# Designing a minibinder for a tail assembly chaperone

A tryptophan sits in a loop of the tail assembly chaperone from Candidatus Kentron sp. SD, just ahead of a run of acidic residues. It is a landmark of the site where our 69-residue minibinder is modelled. All structures and binding effects here are computed estimates that would need confirming by experiment.

Target sequence: MTPEEIRSEEKEFQGDCEFYPPFLVEEFRKGREERRTREKTGKRIPYNPTKITDFLPLITNIWVISNKDYQVQYWGKQGQWGDNYMETMEEFLGDVEAVLDTSDYAVEMTLKQSEMLQKLYYMVEDFEDDPNTPDDPGYGVNDAELIKAPKWEKIRQYAKLVYEELSGDDLDAWEKSRALAKS

Starting binder: MDKYTYLFINDDGDEDYAEVEQDDDFYYVYYRDEIYELHKFIPRIKSPDKPSAKTRQLVFDAIFEFLRR

This is the structural model for those sequences.
């Protein structure tokens, strides 16, 4: 790939850089660099993550769980086929179960990462089992009430810590930087 | 709009592929006779059956490679 082609691809990537936090953006950039290396050598590289920090769908969902503005803007807004609390939880809970049972998805994680994922998992289960939690009929129907619950705010705050541990991002710094760029 | 073919080595060690295309709002990934849909600013993969963690990773990878083509 020529230098001009590389610059063109980086310009097209800029829109995604404005939406996603830096870790997720950088993981996409690494994939582009690996593709360019693969094209030079003709080598096929299996993309099967071996570390929890490479499991982008899970890390993206933890970011979604941490992000109140995303939830307010996107959850329950596009009907049953849009994004919502139910599908986010189904994927998150299933993914954490899969990585904790190494027979399903063998990925490496530190003790701290494992403990933080387990805690977030149990906080969500406790929230769903609490009789005071608003009902979830599914498909985004009651998401506005779910995200107002005080226990959900605690889940958002802990999900932020889990995301920052897995990604190394500082979400407060990122949001401050985004607010300044918009103004 | 032309389909993009994402070539990879699957878990069995075999050469495999997925196809990617898009319309105004969605990316579409075709793999093993299934269709996976992703809205361009909503990181939620849609399919008739709930996809596995590995399948969701494949769909993300295929779309990201498509976006940088």
């Amino acid at each position: 790939m020529t230098p001009e082609e590389i610059r063109s691809e980086e310009k097209e990537f800029q829109g995604d850089c404005e939406f996603y936090p830096p870790f997720l953006v950088e993981e996409f950039r690494k994939g582009r660099e690996e593709r360019r290396t693969r094209e030079k050598t003709g080598k096929r590289i299996p993309y099967n993550p071996t570390k929890i920090t490479d499991f982008l769908p899970l890390i993206t969902n933890i970011w979604v769980i941490s992000n109140k503005d995303y939830q307010v803007q996107y959850w329950g807004k596009q009907g049953q086929w849009g994004d919502n609390y139910m599908e986010t939880m189904e994927e998150f809970l299933g993914d954490v179960e899969a990585v904790l049972d190494t027979s399903d998805y063998a990925v490496e994680m530190t003790l701290k990462q494992s403990e933080m994922l387990q805690k977030l998992y149990y906080m969500v289960e406790d929230f769903e089992d609490d009789p005071n939690t608003p009902d979830d009929p599914g498909y985004g129907v009651n998401d506005a009430e779910l995200i107002k619950a005080p226990k959900w705010e605690k889940i958002r705050q802990y999900a932020k810590l889990v995301y920052e541990e897995l990604s190394g991002d500082d979400l407060d710094a990122w949001e401050k930087s985004r607010a300044l760029a918009k103004s | 709009m032309d389909k993009y073919t994402y070539l990879f080595i699957n878990d069995d060690g075999d050469e495999d592929y997925a196809e990617v295309e898009q319309d105004d709002d969605f990316y579409y990934v075709y793999y093993r006779d299934e269709i996976y849909e992703l809205h361009k600013f909503i990181p939620r993969i849609k399919s008739p059956d709930k996809p596995s963690a590995k399948t969701r990773q494949l769909v993300f990878d295929a779309i990201f490679e498509f976006l940088r083509r």

The binder presents its first strand, a loop and a helix to the target. A script chooses substitutions in the binder, and each variant is compared with the baseline, the best design so far.

## R44H and R56M

Binder Arg44 hydrogen-bonds to target Asn61 and Thr88 and forms salt bridges with Asp83 and Glu91. Binder Arg56 pairs with target Glu91 and Asp95. The variant comes out behind in the prediction. It has no reliable pose, plausibly because both substitutions remove positive charge facing an acidic patch.

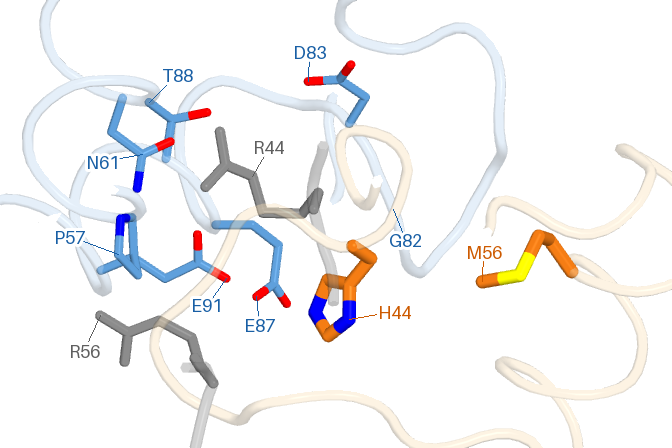
R44H and R56M, with old side chains gray, new ones orange, and target residues including Asp83 and Glu91 blue. Dashes in these pictures mark polar contacts in a single prediction; the discussion ignores those that don't recur across predictions.

## P43H and Q57M

Binder Pro43 rests on target Thr60 and Tyr70, while binder Gln57 touches target Tyr47, Pro49 and Pro57 and hydrogen-bonds to Leu56's backbone. The calculation disfavors this pair. Placement becomes uncertain, perhaps through losing proline's rigidity or glutamine's hydrogen bond.

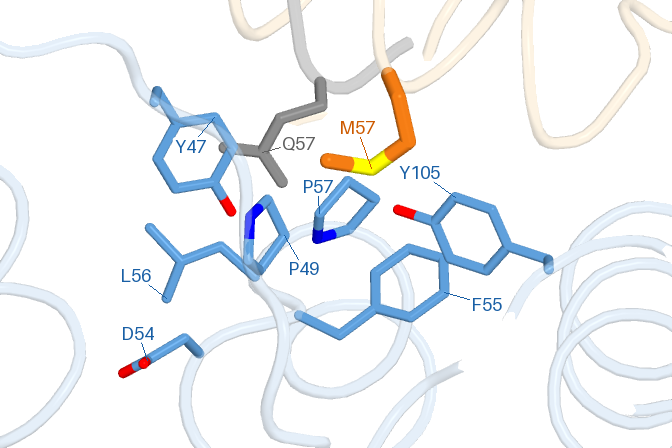
Q57M beside target Tyr47, Leu56 and Pro57.

## L7Y, F41R and L67Y

Binder Leu7, Phe41 and Leu67 contact target Arg44, Phe19 and Phe28, respectively. Together the substitutions are predicted to stabilize the complex, and this becomes the baseline.

The pose shifts. Binder Arg41 still meets target Phe19, while the binder's Tyr7 makes only glancing contact and its Tyr67 has no consistent partner. Binder Tyr4 now reaches target Arg35. These contacts do not clearly explain the gain.

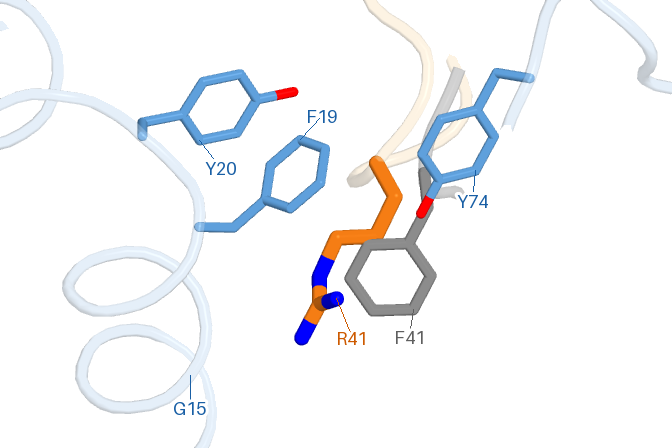
F41R beside target Phe19, Tyr20 and Tyr74.

## Y4E, F26W and R68S

Binder Tyr4, Phe26 and Arg68 lie against target Arg35, Trp81 and Tyr47, respectively. The calculation strongly disfavors the variant and cannot place it reliably. Any of these packing contacts might be the costly loss.

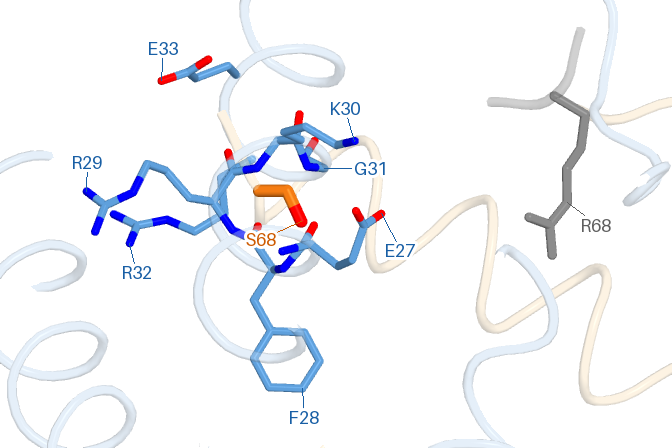
R68S overlaid on the baseline pose, near target Glu27 and Arg32.

## Q22K, R44N and Y67A

In the binder, Tyr67 lacks a steady partner, Arg44 occupies the acidic patch, and Gln22 grazes target Glu12. This variant falls far behind in the prediction, without a dependable pose. A likely cause is that short, neutral asparagine cannot reproduce arginine's salt bridges.

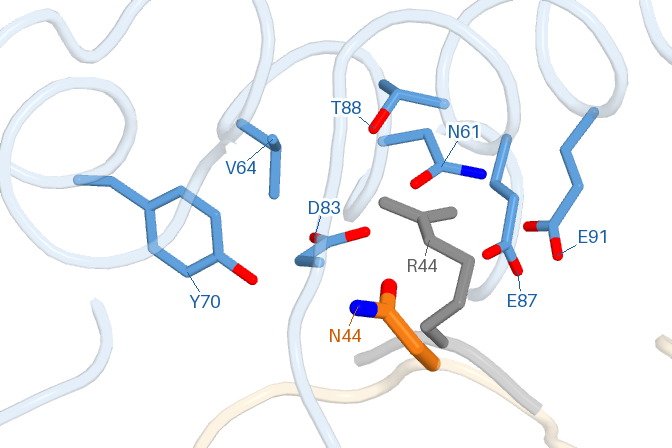
R44N overlaid on the baseline pose, near target Asp83 and Glu91.

## Y27V, F60Y and R68Q

Binder Tyr27 brushes target Glu12, binder Phe60 sits on target Leu56 and Pro57, and binder Arg68 meets target Tyr47. The substitutions are predicted to destabilize the complex greatly. No trustworthy pose emerges, so the loss of arginine's reach and charge is only one possible explanation.

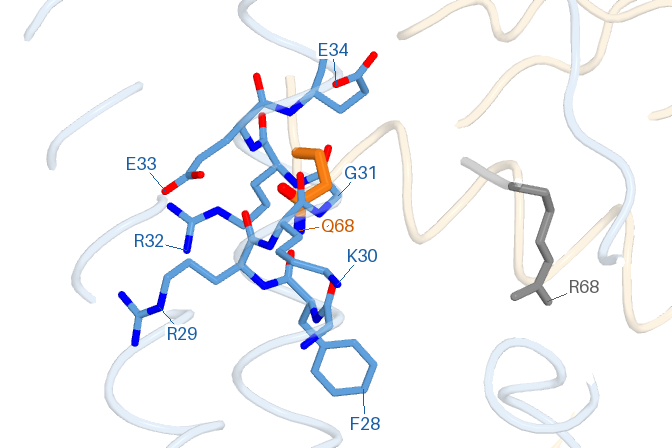
R68Q overlaid on the baseline pose, near target Glu27 and Gly31.

## Y7F and I45M

Binder Tyr7 skims target Arg44 and Ile45, and binder Ile45 just reaches target Glu91. The prediction comes out about level, so the baseline stays. Binder Phe7 settles against target Arg44, while binder Met45 grazes target Glu87 and Glu91. Losing a hydrogen bond to target Tyr20 and a salt bridge to target Glu90 may offset the closer packing.

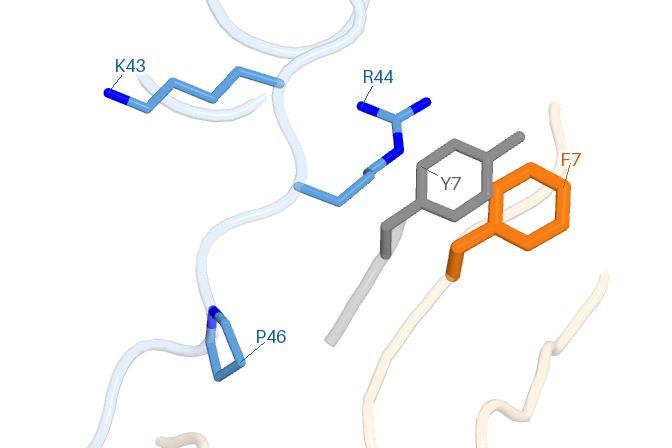
Y7F beside target Arg44 and Pro46.

## Y7F and R41G

Binder Tyr7 lightly touches target Arg44 and Ile45, and binder Arg41 leans on target Phe19. The pair is heavily disfavored by the calculation, with no settled pose. Since Y7F was tolerated alongside I45M, suspicion falls on glycine, which removes side-chain packing and can loosen a loop.

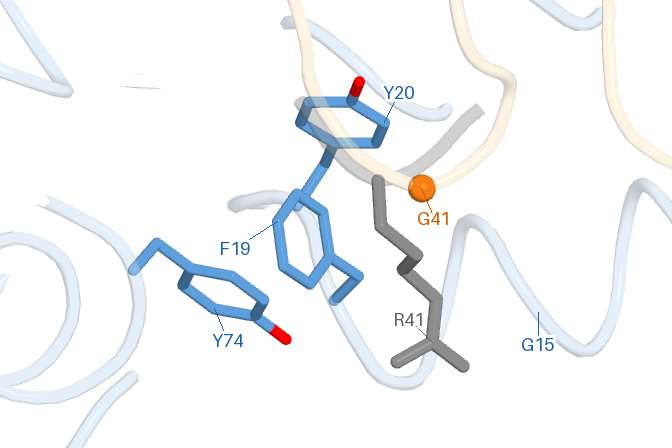
R41G beside target Phe19 and Tyr20.

## F60Y and Y67L

Binder Phe60 covers target Leu56 and Pro57, while binder Tyr67 has no regular contact. Predicted stability is essentially unchanged, and neither substitution is kept. In a shifted pose, binder Tyr60 touches target Pro57 and binder Leu67 finds target Phe13. Lost packing around target Arg35 may cancel any benefit.

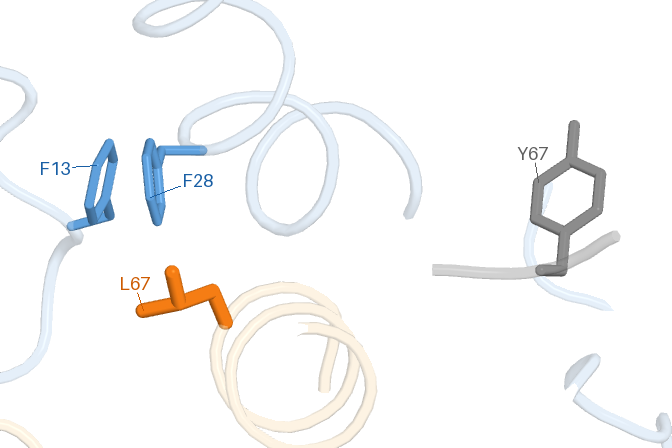
Y67L near target Phe13 and Phe28, with the old binder overlaid on the new pose.

## R44F and F60L

Binder Arg44 bridges target Asp83 and Glu91, and binder Phe60 contacts target Leu56 and Pro57. The prediction puts this variant far behind and leaves its position unresolved. Phenylalanine offers the acids no charge partner, and the smaller leucine may pack less fully.

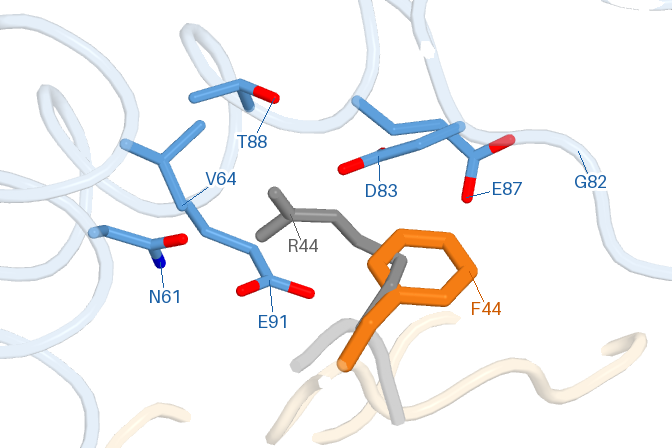
R44F overlaid on the baseline pose, near target Asp83 and Glu91.

## Y6H and R44Q

Binder Tyr6 has no lasting target contact, whereas binder Arg44 holds its polar network in the acidic patch. A large destabilization is predicted, and no convincing pose remains. Glutamine can hydrogen-bond but is neutral, which again suggests that charge matters here.

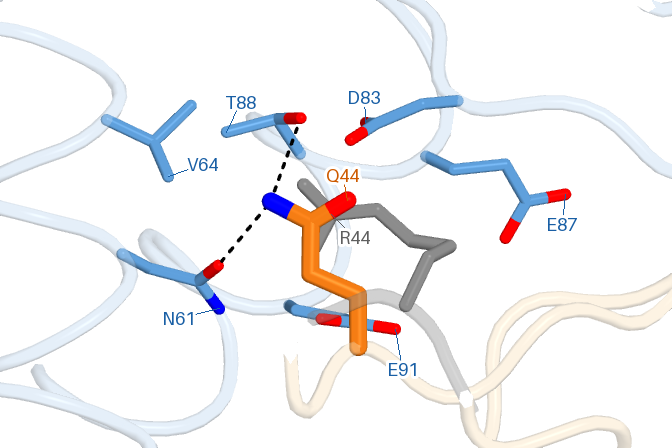
R44Q among target Asn61, Asp83, Thr88 and Glu91.

## F26Y, R41D and E65F

Binder Phe26 and Arg41 touch target Trp81 and Phe19, respectively. Binder Glu65 rests on target Arg35, hydrogen-bonds to its backbone and pairs with target Arg38. The variant is disfavored by the calculation.

Binder Tyr26 loses steady contact, and binder Asp41 only brushes target Phe19, Tyr70 and Tyr74. Binder Phe65 lies against target Gly31 and Arg35 but cannot make glutamate's polar bonds. These losses seem to outweigh contacts gained elsewhere.

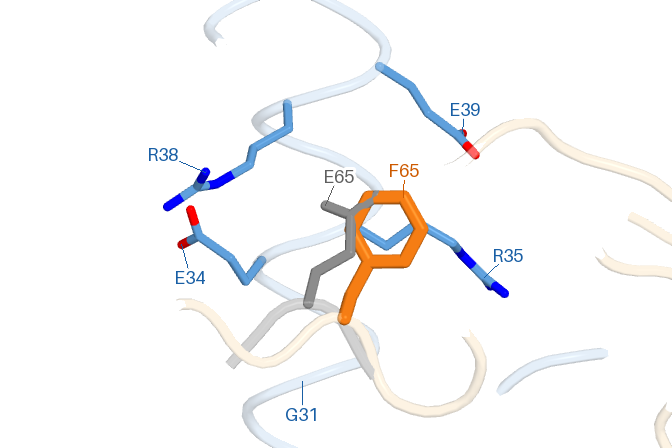
E65F beside target Gly31, Arg35 and Arg38.

## F8L and F64Y

Binder Phe8 grazes target Tyr47, and binder Phe64 presses against target Phe28. This pair comes out far behind in the prediction, with no secure placement. The added hydroxyl may suit a nonpolar contact poorly, though the strand substitution could also contribute.

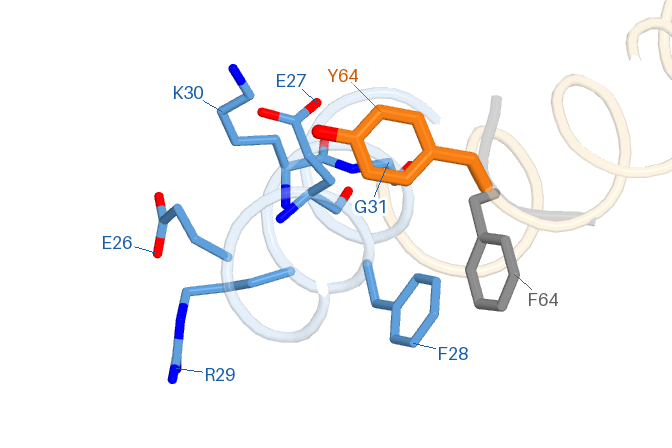
F64Y overlaid on the baseline pose, near target Glu27 and Phe28.

## F8M and R68K

Binder Phe8 and Arg68 both touch target Tyr47, the former only lightly. The calculation strongly disfavors the variant, and its pose is uncertain. Lysine preserves the charge, so if that substitution is responsible, arginine's length or broader hydrogen-bonding group probably matters.

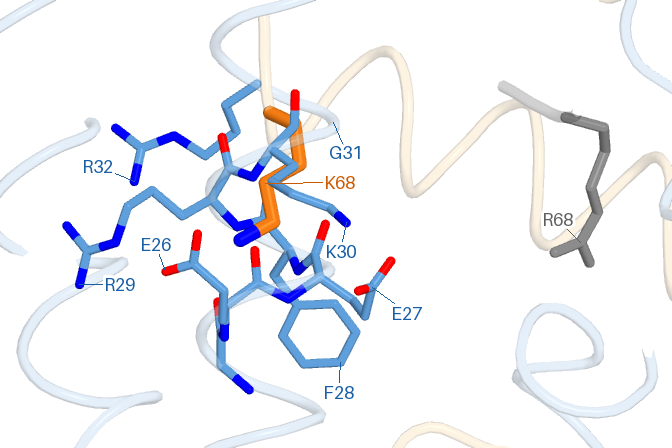
R68K overlaid on the baseline pose, near target Glu27, Gly31 and Arg32.

## K46R and D61E

Binder Lys46 lies on target Trp81, hydrogen-bonds to Gly82's backbone and forms a salt bridge with Glu87. Binder Asp61 scarcely reaches target Tyr47. The pair is predicted to stabilize the complex greatly, and both enter the baseline.

Binder Arg46 keeps the bonds to target Gly82 and Glu87, while binder Glu61 brushes target Tyr47, Asp54 and Leu56. Longer side chains of the same charge may fit more comfortably, but the contacts hardly explain so large a gain, and neither substitution is tested alone.

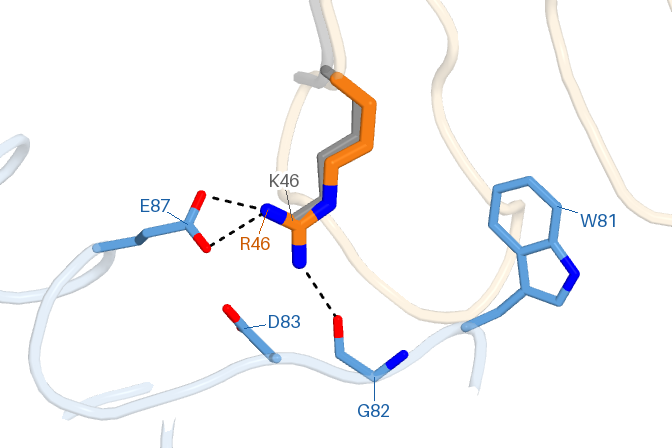
K46R beside target Trp81, Gly82 and Glu87.

## R44N, K50N and E61D

Binder Arg44 pairs with target Asp83 and Glu91, binder Lys50 pairs with target Glu90, and binder Glu61 skims target Tyr47, Asp54 and Leu56. The variant lands far behind in the prediction and lacks a reliable pose. Lost salt bridges are a likely cause, although undoing D61E may add to the cost.

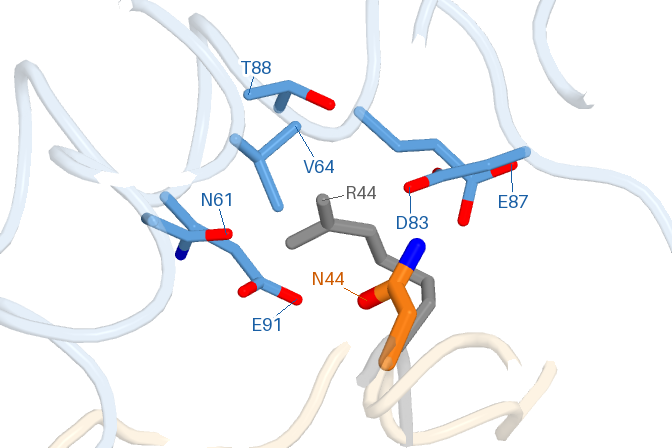
R44N overlaid on the baseline pose, near target Asn61, Asp83 and Glu91.

## F8M and F60Y

Binder Phe8 now rests on target Tyr47, and binder Phe60 on target Leu56 and Pro57. This variant comes out ahead in the prediction and becomes the baseline.

Both new side chains keep those partners. Next to binder Met8, Ile9 gains backbone hydrogen bonds with target Ile45 and Tyr47, perhaps because flexible methionine lets the strand settle closer. The credit belongs to the pair. Each substitution also appeared in a strongly disfavored variant that replaced binder Arg68, which casts suspicion on losing that arginine.

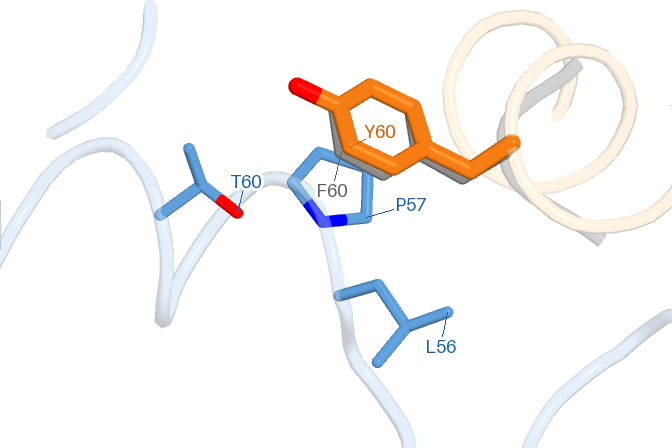
F60Y beside target Leu56, Pro57 and Thr60.

## R44Q, F66M and R68Q

Binder Arg44 sits in the acidic patch, and binder Phe66 grazes target Arg35. Binder Arg68 now bonds to target Glu27's side chain and backbone and lies along target Gly31 and Arg32. The substitutions are predicted to destabilize the complex severely. No clear pose survives, plausibly because both loop and helix lose salt bridges.

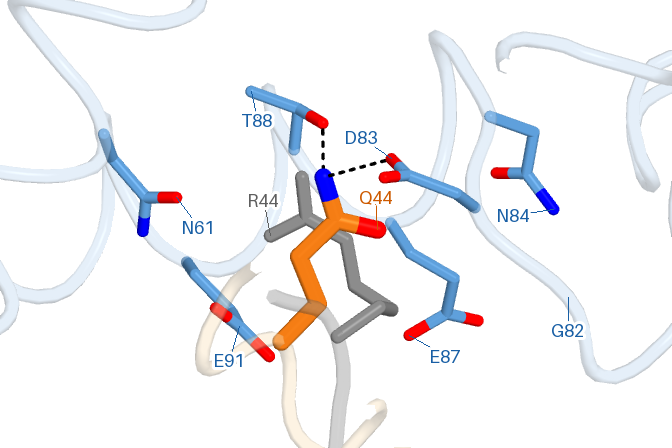
R44Q among target Asp83, Glu87, Thr88 and Glu91.

## The resulting design and what the target wants

The best design combines L7Y, F8M, F41R, K46R, F60Y, D61E and L67Y, and comes out far ahead of the start in the prediction.

Final binder: MDKYTYYMINDDGDEDYAEVEQDDDFYYVYYRDEIYELHKRIPRIRSPDKPSAKTRQLVYEAIFEFYRR

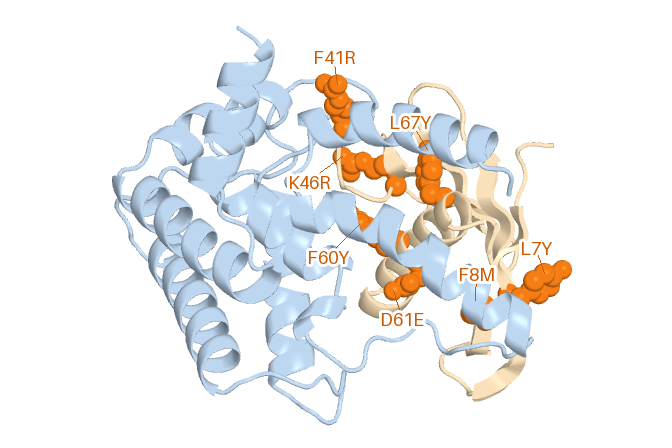
The final complex, with the target pale blue, the binder pale orange and side chains that differ from the start as orange spheres.

The predictions favor positive side chains facing the target's acidic patch. Binder Arg44 appears central, pairing with target Asp83 and Glu91 while hydrogen-bonding to Asn61 and Thr88. Every variant replacing it is disfavored, though each carries other substitutions too. Binder Arg46, Lys50 and Arg56 extend the network to target Glu87, Glu90 and Asp95. On the helix, binder Arg68 pairs with target Glu27, and binder Glu65 with target Arg38.

The favored designs also cover the target's nonpolar surfaces. That calls for a substantial side chain at binder position 41 against target Phe19, an aromatic ring at binder position 60 over target Leu56 and Pro57, and binder Phe64 against target Phe28. In the best model, binder Met8 rests on target Tyr47 while its strand pairs with the target's backbone.

The calculations argue against replacing binder Arg44 or Arg68, even with lysine at 68, and more tentatively against glycine or aspartate at 41 and tyrosine at 64. They favor keeping the charged anchors and adjusting side-chain length and shape around them.